The target is a MerR-like DNA binding protein from Chitinophagaceae.

Target sequence: MPAELITVSEYCIHYHTDRAFIDALEQNGLITLTLVEEERFIPYDQLEELEWYSRLHRDLELNLEGIDVVRNLLQKIKSMQDHIRELEARLTQLRY

Starting nanobody, numbered sequentially along the chain: EVQLVESGGGLVQAGGSLRLSCVASGISFGPFFMAWYRQPPGNERDWVATILGDATKYADSVKGRFTVSRDNAKNTLYLQMNSLEPEDTATYYCWDWLNPIWGQGTLVTVSS

Here is the predicted structure of the unmutated complex.
Amino acid sequence: MPAELITVSEYCIHYHTDRAFIDALEQNGLITLTLVEEERFIPYDQLEELEWYSRLHRDLELNLEGIDVVRNLLQKIKSMQDHIRELEARLTQLRY
Amino acid sequence: EVQLVESGGGLVQAGGSLRLSCVASGISFGPFFMAWYRQPPGNERDWVATILGDATKYADSVKGRFTVSRDNAKNTLYLQMNSLEPEDTATYYCWDWLNPIWGQGTLVTVSS
């Protein structure tokens, strides 16, 4: 159970974010909200990810489908970069 | 892990130019999907420009005046700022979309 939470309403005011966007992220499983006393809260450990989605939406004008595509492609790019770093390390060892 | 260090800010007169640099450490294959943001005094951090590979996108307020570029061998993202206006005064930050982190910022002051 997260010890620190922020209401969806408070987050939207502070970060100038549309509540409908937050609702869409939850409906599509991109974030998970915590329900306390019929109020929806955003756990603090999800705030970084939510900021990332919000910047993609607001600053790059991506809709939810675009955000999901970008997320998946970036995860694949990270995996490929990690694999290449591993291969480069093996090549350095072989030269000794 | 990933660290971003901005530099190149300073005091410049309106109409002048500056080139900002953002050196990224801990990344592979250079700056791939990164952005410049700026925070005017007493205001929120505003998006300025994004680079994705060789593709670029700019905020309307800077189109035609600012150019973002990268040097992958040096792990460095650049922002060339021309025809500077007093409203361009801000602390400029780089941002990594792949590893969502901020640099410490570099201050640009444009005097009229």
């Amino acid at each position: 159970m997260p010890a620190e939470l922020i209401t969806v309403s408070e987050y939207c005011i502070h970060y100038h974010t549309d509540r409908a966007f937050i609702d869409a992220l939850e409906q599509n499983g991109l974030i998970t909200l915590t329900l306390v006393e019929e109020e929806r809260f955003i756990p603090y450990d999800q705030l970084e990810e939510l900021e990332w989605y919000s910047r993609l939406h607001r600053d790059l004008e991506l809709n939810l489908e675009g955000i999901d595509v970008v997320r998946n492609l970036l995860q694949k790019i990270k995996s490929m970069q990690d694999h290449i770093r591993e291969l480069e390390a093996r090549l350095t060892q072989l030269r000794y | 892990e990933v660290q971003l260090v901005e530099s190149g800010g300073g005091l410049v007169q309106a109409g002048g130019s500056l080139r900002l640099s953002c050196v990224a450490s801990g990344i592979s294959f250079g700056p791939f999907f990164m952005a410049w943001y700026r925070q005017p005094p007493g205001n929120e951090r505003d998006w300025v420009a994004t680079i994705l590979g060789d593709a670029t996108k700019y905020a309307d307020s800077v189109k035609g005046r600012f150019t973002v570029s990268r040097d992958n061998a040096k792990n460095t993202l650049y922002l060339q700022m021309n025809s500077l206006e007093p409203e361009d005064t801000a602390t400029y930050y780089c941002w990594d979309w792949l590893n969502p982190i901020w640099g410490q910022g570099t201050l640009v002051t444009v005097s009229s």

All structures and binding outcomes here are computed predictions, not laboratory measurements.

If we make F29E in CDR1, where the binder's Phe29 rests against the target's Gln81 and Ile84, do we lose affinity? No, predicted affinity is kept. Glu29 only grazes those residues, which suggests that the ring's packing is dispensable here. The starting nanobody remains the parent sequence, which is replaced only when a variant improves on it.

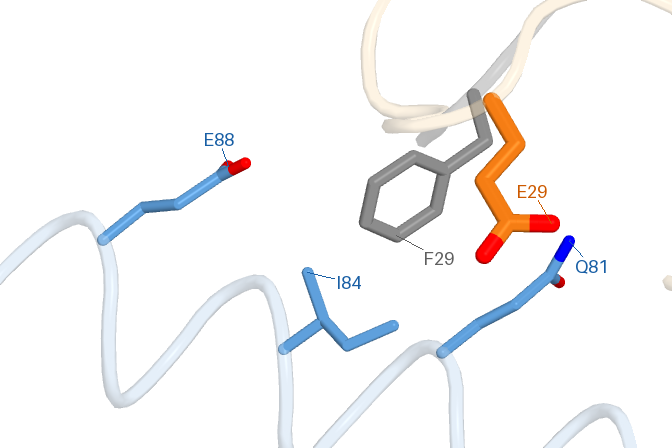
F29E beside the target's Gln81, Ile84 and Glu88, with the old side chain in gray, the new one in orange and target residues in blue. Dashes in these pictures mark polar contacts in a single prediction; some don't hold up in repeat predictions, and the text doesn't count them.

Evaluate G26Q, at a CDR1 glycine that just brushes the target's Arg85: better binder, worse binder, or equivalent? Equivalent, by prediction. Gln26 finds no lasting partner, and the binder's Leu98 loses its contact with the target's Lys78 at no evident cost.

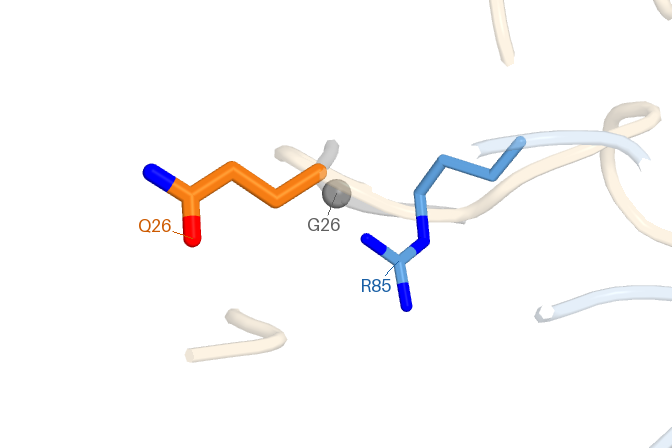
G26Q shown with the target's Arg85.

Is G26D, which puts an acid at that same glycine near Arg85, expected to be affinity-enhancing or affinity-reducing? Expected to be neither. Despite their opposite charges, Asp26 hardly meets the arginine. Position 26 probably lies too far toward the rim to matter, and glycine stays.

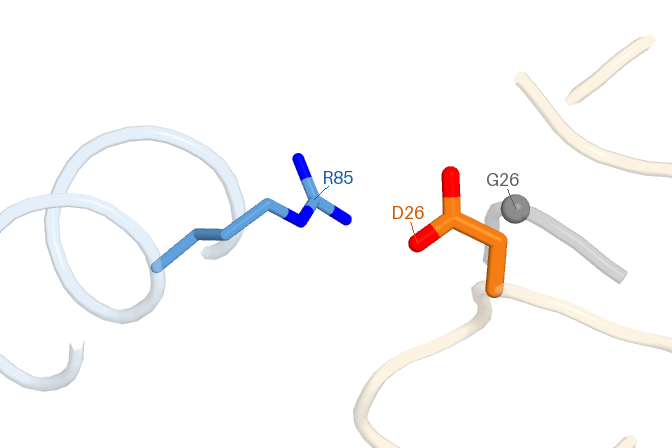
G26D shown with the target's Arg85.

The binder's Ser28 makes a backbone hydrogen bond with the target's Gln81, while Leu98 in CDR3 lies against the target's Leu74, Ile77 and Lys78. If we make S28N and L98R together, do we lose affinity? Yes, predicted affinity falls, and neither edit is kept. The variant cannot be placed reliably on the target. An arginine near Lys78 might be repelled, but the two edits' effects cannot be separated.

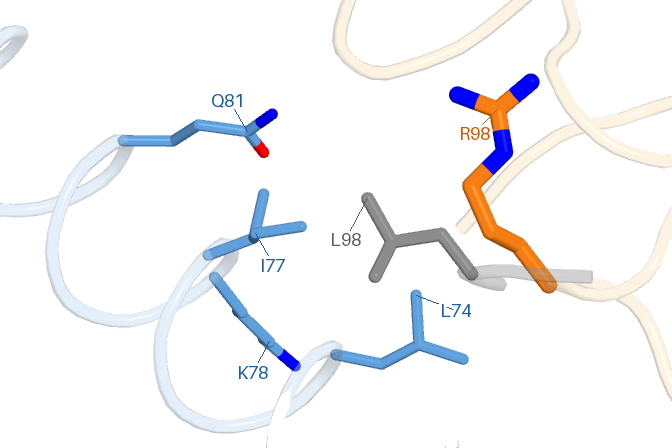
L98R among the target's Leu74, Ile77, Lys78 and Gln81.

Evaluate S28D alone, at the CDR1 serine bonded to the target's Gln81: better binder, worse binder, or equivalent? Equivalent in the prediction, so serine stays. Asp28 forms a salt bridge with the target's Arg85 instead, perhaps trading one polar contact for another of similar worth.

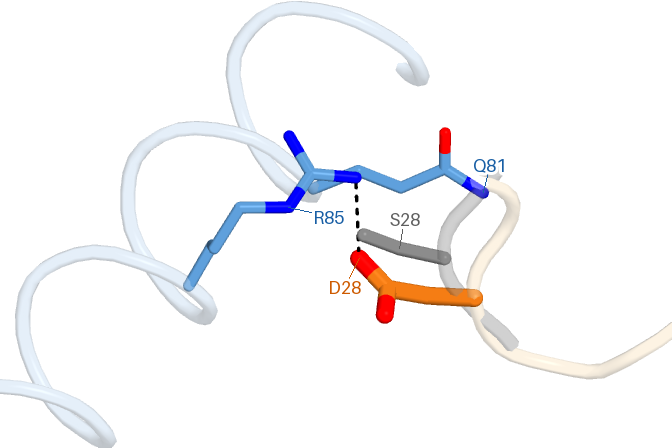
S28D beside the target's Gln81 and Arg85.

F29L shrinks the side chain resting on the target's Gln81 and Ile84, and P100D replaces a CDR3 proline that sits against the target's Trp52. Is the pair expected to enhance or reduce affinity? Expected to reduce it, so both edits are dropped. No dependable bound arrangement emerges. An acid may be a poor substitute for proline beside the tryptophan ring, though the leucine could also contribute.

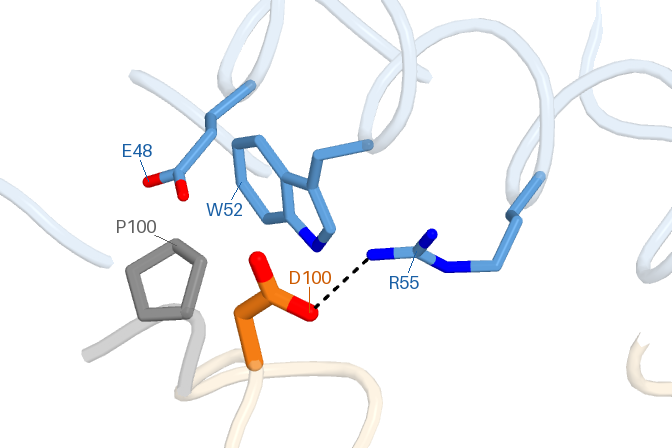
P100D near the target's Glu48, Trp52 and Arg55.

If we make L98Q, replacing the leucine that lies against the target's Leu74, Ile77 and Lys78, do we lose affinity? No, we are predicted to gain it. Gln98 gives up that packing and hydrogen bonds to the target's Gln81. An amide that can reach a partner may suit this partly polar helix surface better than a purely hydrophobic group does. L98Q enters the parent sequence.

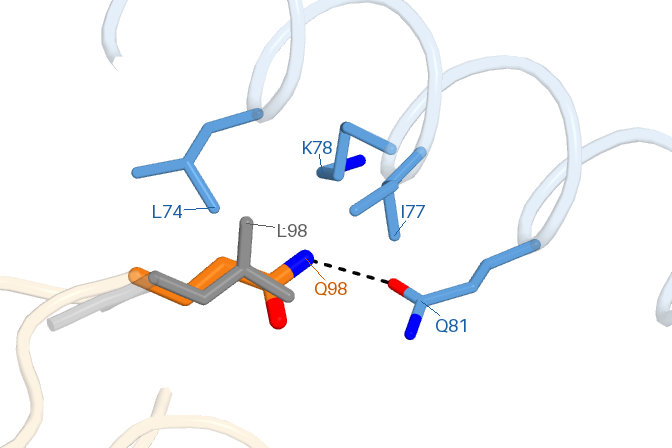
L98Q among the target's Leu74, Ile77, Lys78 and Gln81.

Evaluate Q98Y, which puts an aromatic ring in place of the glutamine bonded to the target's Gln81: better binder, worse binder, or equivalent? A worse binder, as modelled. Tyr98 leans on the target's Leu74 and Ile77, and the binder's Trp97 picks up contact with the target's Trp52, but the hydrogen bond is gone. The added packing apparently cannot replace what glutamine provides, and Gln98 stays.

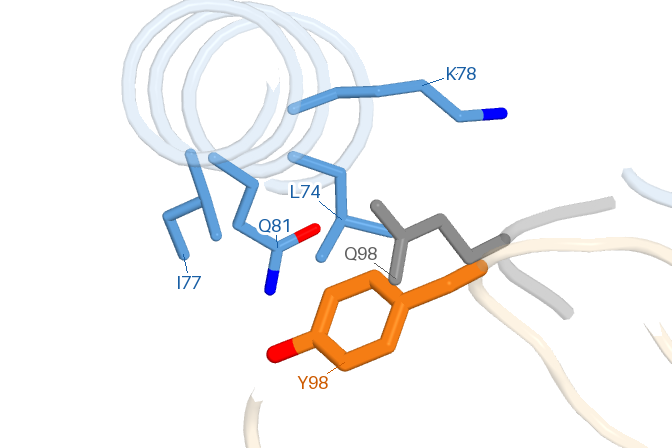
Q98Y with the target's Leu74, Ile77, Lys78 and Gln81.

Is P100R, at the CDR3 proline touching the target's Trp52, expected to be affinity-enhancing or affinity-reducing? Expected to be enhancing. Arg100 still lies against Trp52 and adds a salt bridge to the target's Glu49. The binder's Trp95 and Gln98 also gain contact with the target's Trp52 and Leu74, respectively. Arginine probably fits because its long stem can cover the ring while its charged tip reaches the acid. P100R joins L98Q in the parent sequence.

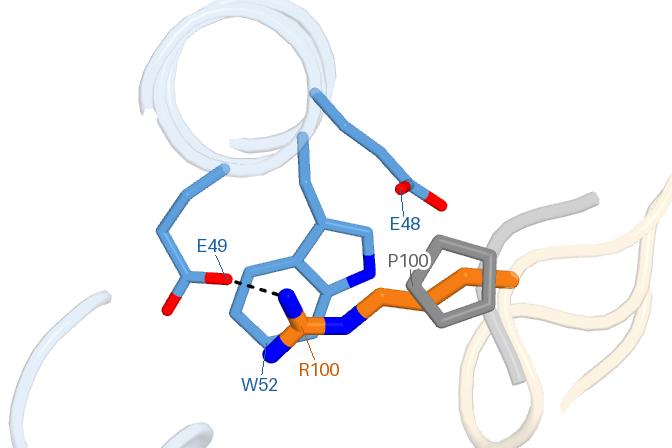
P100R beside the target's Glu48, Glu49 and Trp52.

Phe33 in CDR1 covers the target's Leu60 and Leu74, and Trp95 in CDR3 meets the target's Trp52. If we make F33K and W95D, do we lose affinity? Yes, predicted affinity falls sharply, and the variant is discarded. Its position on the target is too uncertain to assign new contacts. Exchanging two aromatic rings for charges likely disrupts the hydrophobic center of the interface, although each edit's share is unknown.

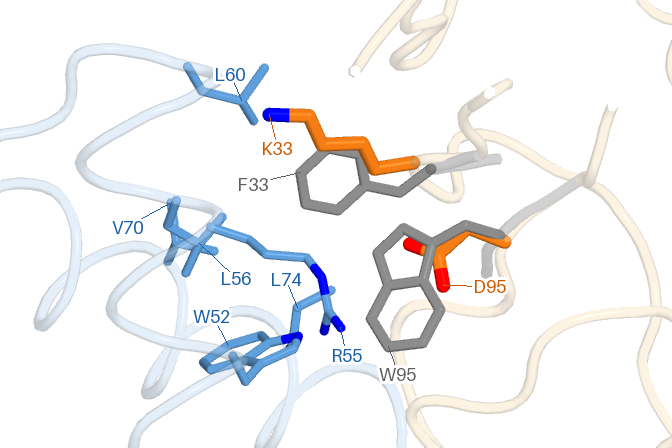
F33K and W95D, overlaid on the parent sequence's pose, with the target's Trp52, Arg55, Leu56, Leu60, Val70 and Leu74.

Evaluate F32K with F33P, where the binder's Phe32 touches the target's Ile77 and Phe33 spans the target's Leu60 and Leu74: better binder, worse binder, or equivalent? A far worse binder, by prediction, so both rings stay. Lys32 merely skims the target's Gln81, and Pro33 retains only Leu74. Elsewhere, the binder's Phe29 leaves the target's Gln81 and Ile84, and framework Trp47 leaves Leu60, while Lys57 in CDR2 gains contact with the target's Glu61. Such scattered losses suggest that CDR1 has changed shape, as a proline can make it do, but both edits may play a part.

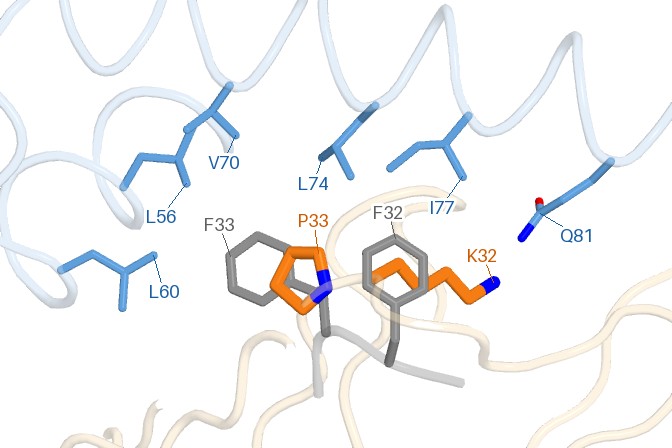
F32K and F33P with the target's Leu56, Leu60, Val70, Leu74, Ile77 and Gln81.

T50I alters a CDR2 threonine resting on the target's Leu60, and W95E removes the ring that meets the target's Trp52. Is this pair expected to enhance or reduce affinity? Expected to reduce it greatly, and neither edit is kept. Ile50 still touches Leu60, while the target's Arg55 gains a salt bridge from Glu95 and a hydrogen bond from framework Tyr37. However, Tyr37 loses its packing against the target's Asp59, the binder's Phe33 leaves Leu60, and the binder's Trp97 loses its backbone hydrogen bond with Trp52. The new polar contacts seem unable to make up for a disturbed core. The missing tryptophan is a plausible cause, though it is not tested alone.

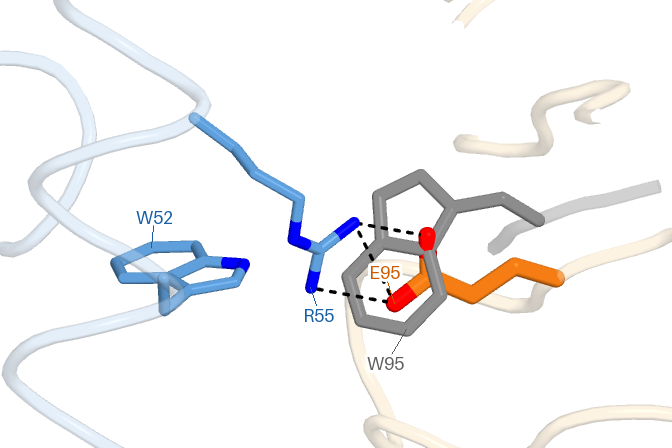
W95E beside the target's Trp52 and Arg55.

If we make F32I, trimming the CDR1 side chain that touches the target's Ile77, do we lose affinity? No, computed affinity is kept. Ile32 has only a glancing contact with the target's Gln81. The binder's Trp97 gains packing against the target's Trp52, while framework Trp102 loses the target's Arg55. A ring at position 32 appears optional, which hints that position 33 matters more in the F32K and F33P variant. With nothing gained, Phe32 stays.

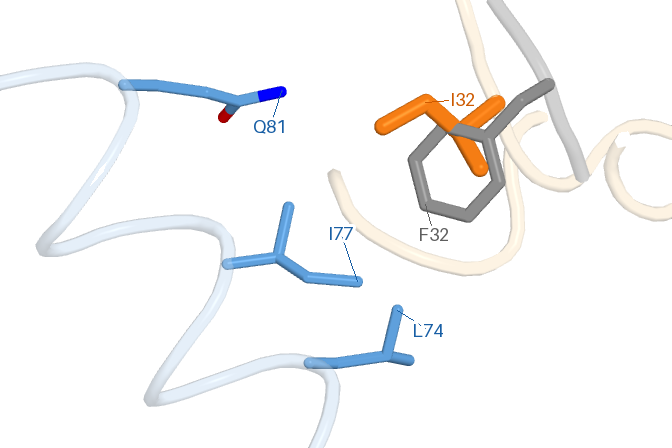
F32I near the target's Leu74, Ile77 and Gln81.

Evaluate S28K, at a serine that now only brushes the target's Gln81 and Arg85: better binder, worse binder, or equivalent? Predicted to be equivalent, so the edit is not kept. Lys28 runs along Arg85 and forms a salt bridge with the target's Glu88. Attraction to the acid may be offset by the like charge beside it.

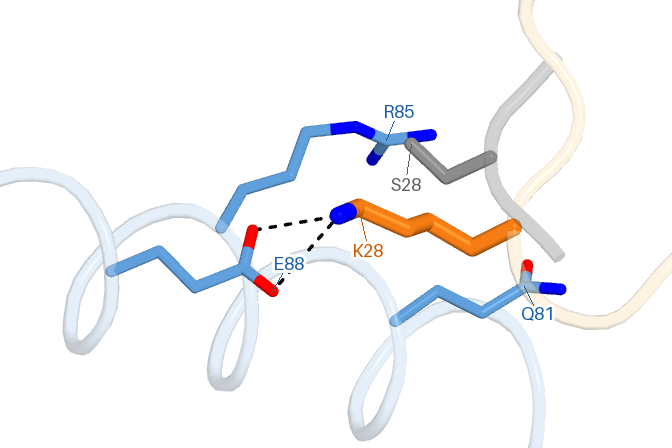
S28K with the target's Gln81, Arg85 and Glu88.

Is S28D, made this time with Gln98 and Arg100 in place and the serine just grazing the target's Gln81 and Arg85, expected to enhance or reduce affinity? Expected to do neither. Asp28 again forms a salt bridge with Arg85, and again is not kept. Neither charge helps at this position, perhaps because water competes well for ion pairs at the edge of an interface.

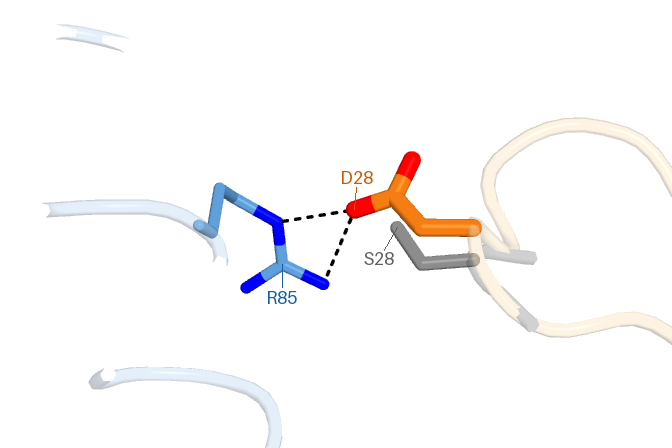
S28D shown with the target's Arg85.

The binder's Gln98 now touches the target's Leu74 as well as bonding to Gln81. If we make Q98H, do we lose affinity? Yes, modelled affinity falls, and glutamine stays. His98 preserves the hydrogen bond and lies against the target's Leu74, Ile77 and Lys78, so the contacts do not explain the loss. A flexible amide may simply fit with less strain than a rigid ring.

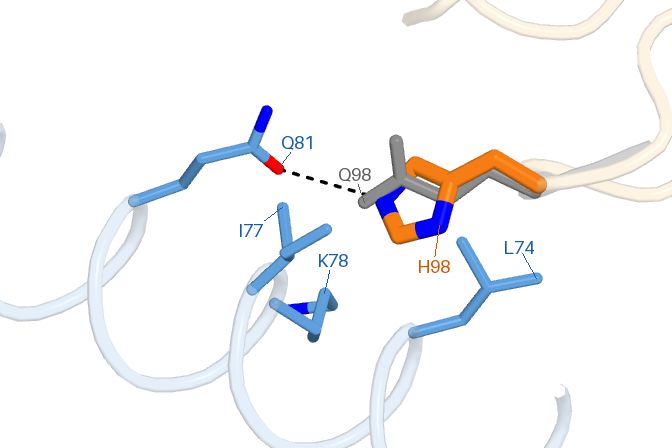
Q98H among the target's Leu74, Ile77, Lys78 and Gln81.

Evaluate Q98L, which returns the original leucine to the site where glutamine engages the target's Leu74 and Gln81: better binder, worse binder, or equivalent? A worse binder in the prediction. Leu98 covers the target's Leu74, Ile77 and Lys78, and the binder's Asn99 regains a hydrogen bond to Lys78, but the bond to Gln81 is lost. Once more, glutamine's particular fit seems to count for more than broader packing, and it is retained.

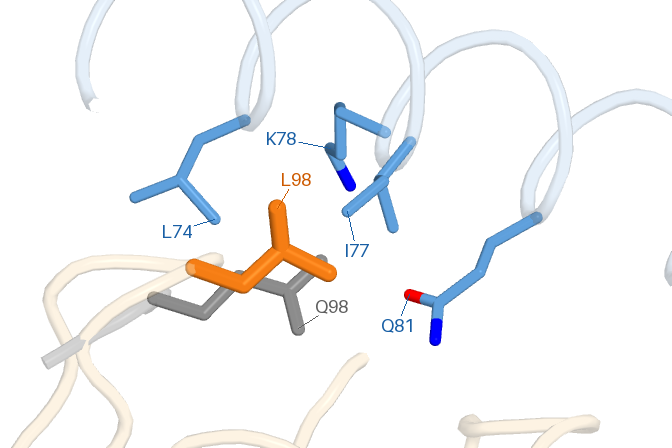
Q98L with the target's Leu74, Ile77, Lys78 and Gln81.

In CDR1, Ser28 only skims the target's Gln81 and Arg85, and Gly30 has no lasting contact with the target. Are S28Y and G30H together expected to be affinity-enhancing or affinity-reducing? Expected to be enhancing. Tyr28 lies across the target's Arg85 and Glu88 and hydrogen bonds to Glu88, while His30 finds no regular partner. Tyrosine's broad ring and polar tip may suit this charged stretch of helix, but histidine could also help by restricting the loop, so neither can take sole credit. Both edits enter the parent sequence.

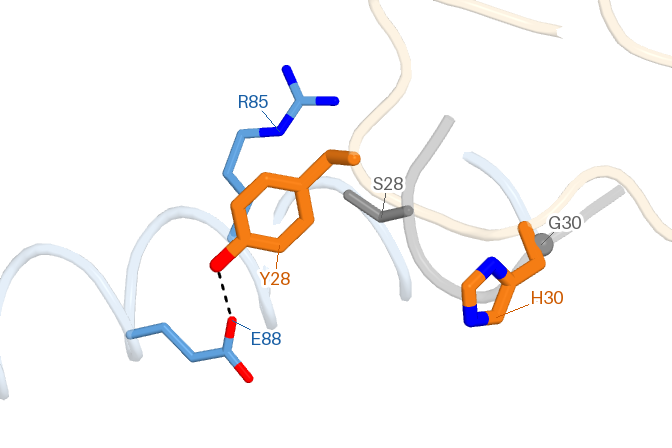
S28Y and G30H shown with the target's Arg85 and Glu88.

If we make R100P, restoring proline where arginine pairs with the target's Glu49 and rests on Trp52, do we lose affinity? Yes, predicted affinity falls. Pro100 still touches Trp52, but the salt bridge disappears, and the binder's Trp95 comes away from the target's Trp52 and Arg55. This suggests that arginine both supplies a useful charge and helps seat the nearby tryptophan. Arg100 stays.

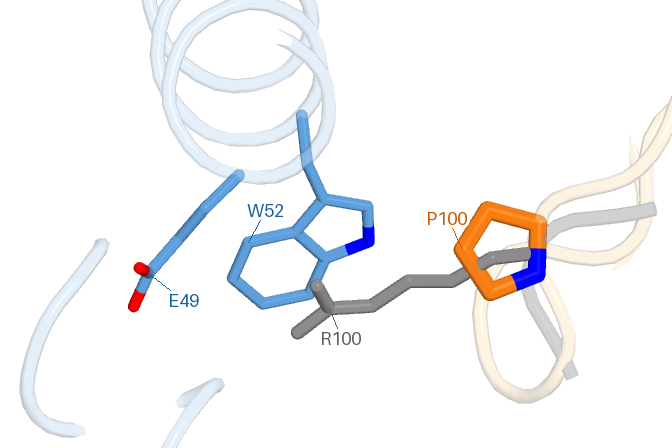
R100P beside the target's Glu49 and Trp52.

The best design overall carries S28Y, G30H, L98Q and P100R. It is predicted to bind far better than the starting nanobody, with moderate confidence in the modelled interface.

Final sequence: EVQLVESGGGLVQAGGSLRLSCVASGIYFHPFFMAWYRQPPGNERDWVATILGDATKYADSVKGRFTVSRDNAKNTLYLQMNSLEPEDTATYYCWDWQNRIWGQGTLVTVSS

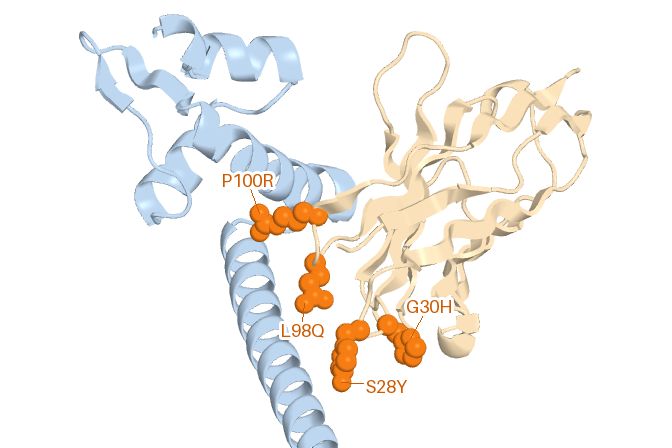
The whole final complex, with the target in pale blue, the binder in pale orange and the side chains that differ from the start as orange spheres.

What does this target want from a binder? The predictions favor a largely aromatic core over the target's Trp52, Arg55, Leu56, Asp59, Leu60 and Leu74. The binder supplies it through Phe33, Trp95 and Trp97, supported by Thr50 and the framework's Tyr37, Trp47 and Trp102. Around that core, they favor side chains that combine packing with a polar bond. Glutamine at binder position 98 reaches the target's Gln81, and arginine at 100 covers the target's Trp52 while pairing with Glu49. Tyrosine at 28, tested only alongside histidine at 30, engages the target's Arg85 and Glu88.

The predictions argue against putting charges or proline into the aromatic core, since every variant that replaces the binder's Phe33 or Trp95 fares far worse, though always as a pair of edits. They also disfavor leucine, tyrosine or histidine in place of Gln98, and proline in place of Arg100. Binder positions 26, 29 and 32 tolerate the single edits tried without benefiting, and adding a salt bridge at position 28 is not enough to raise predicted affinity.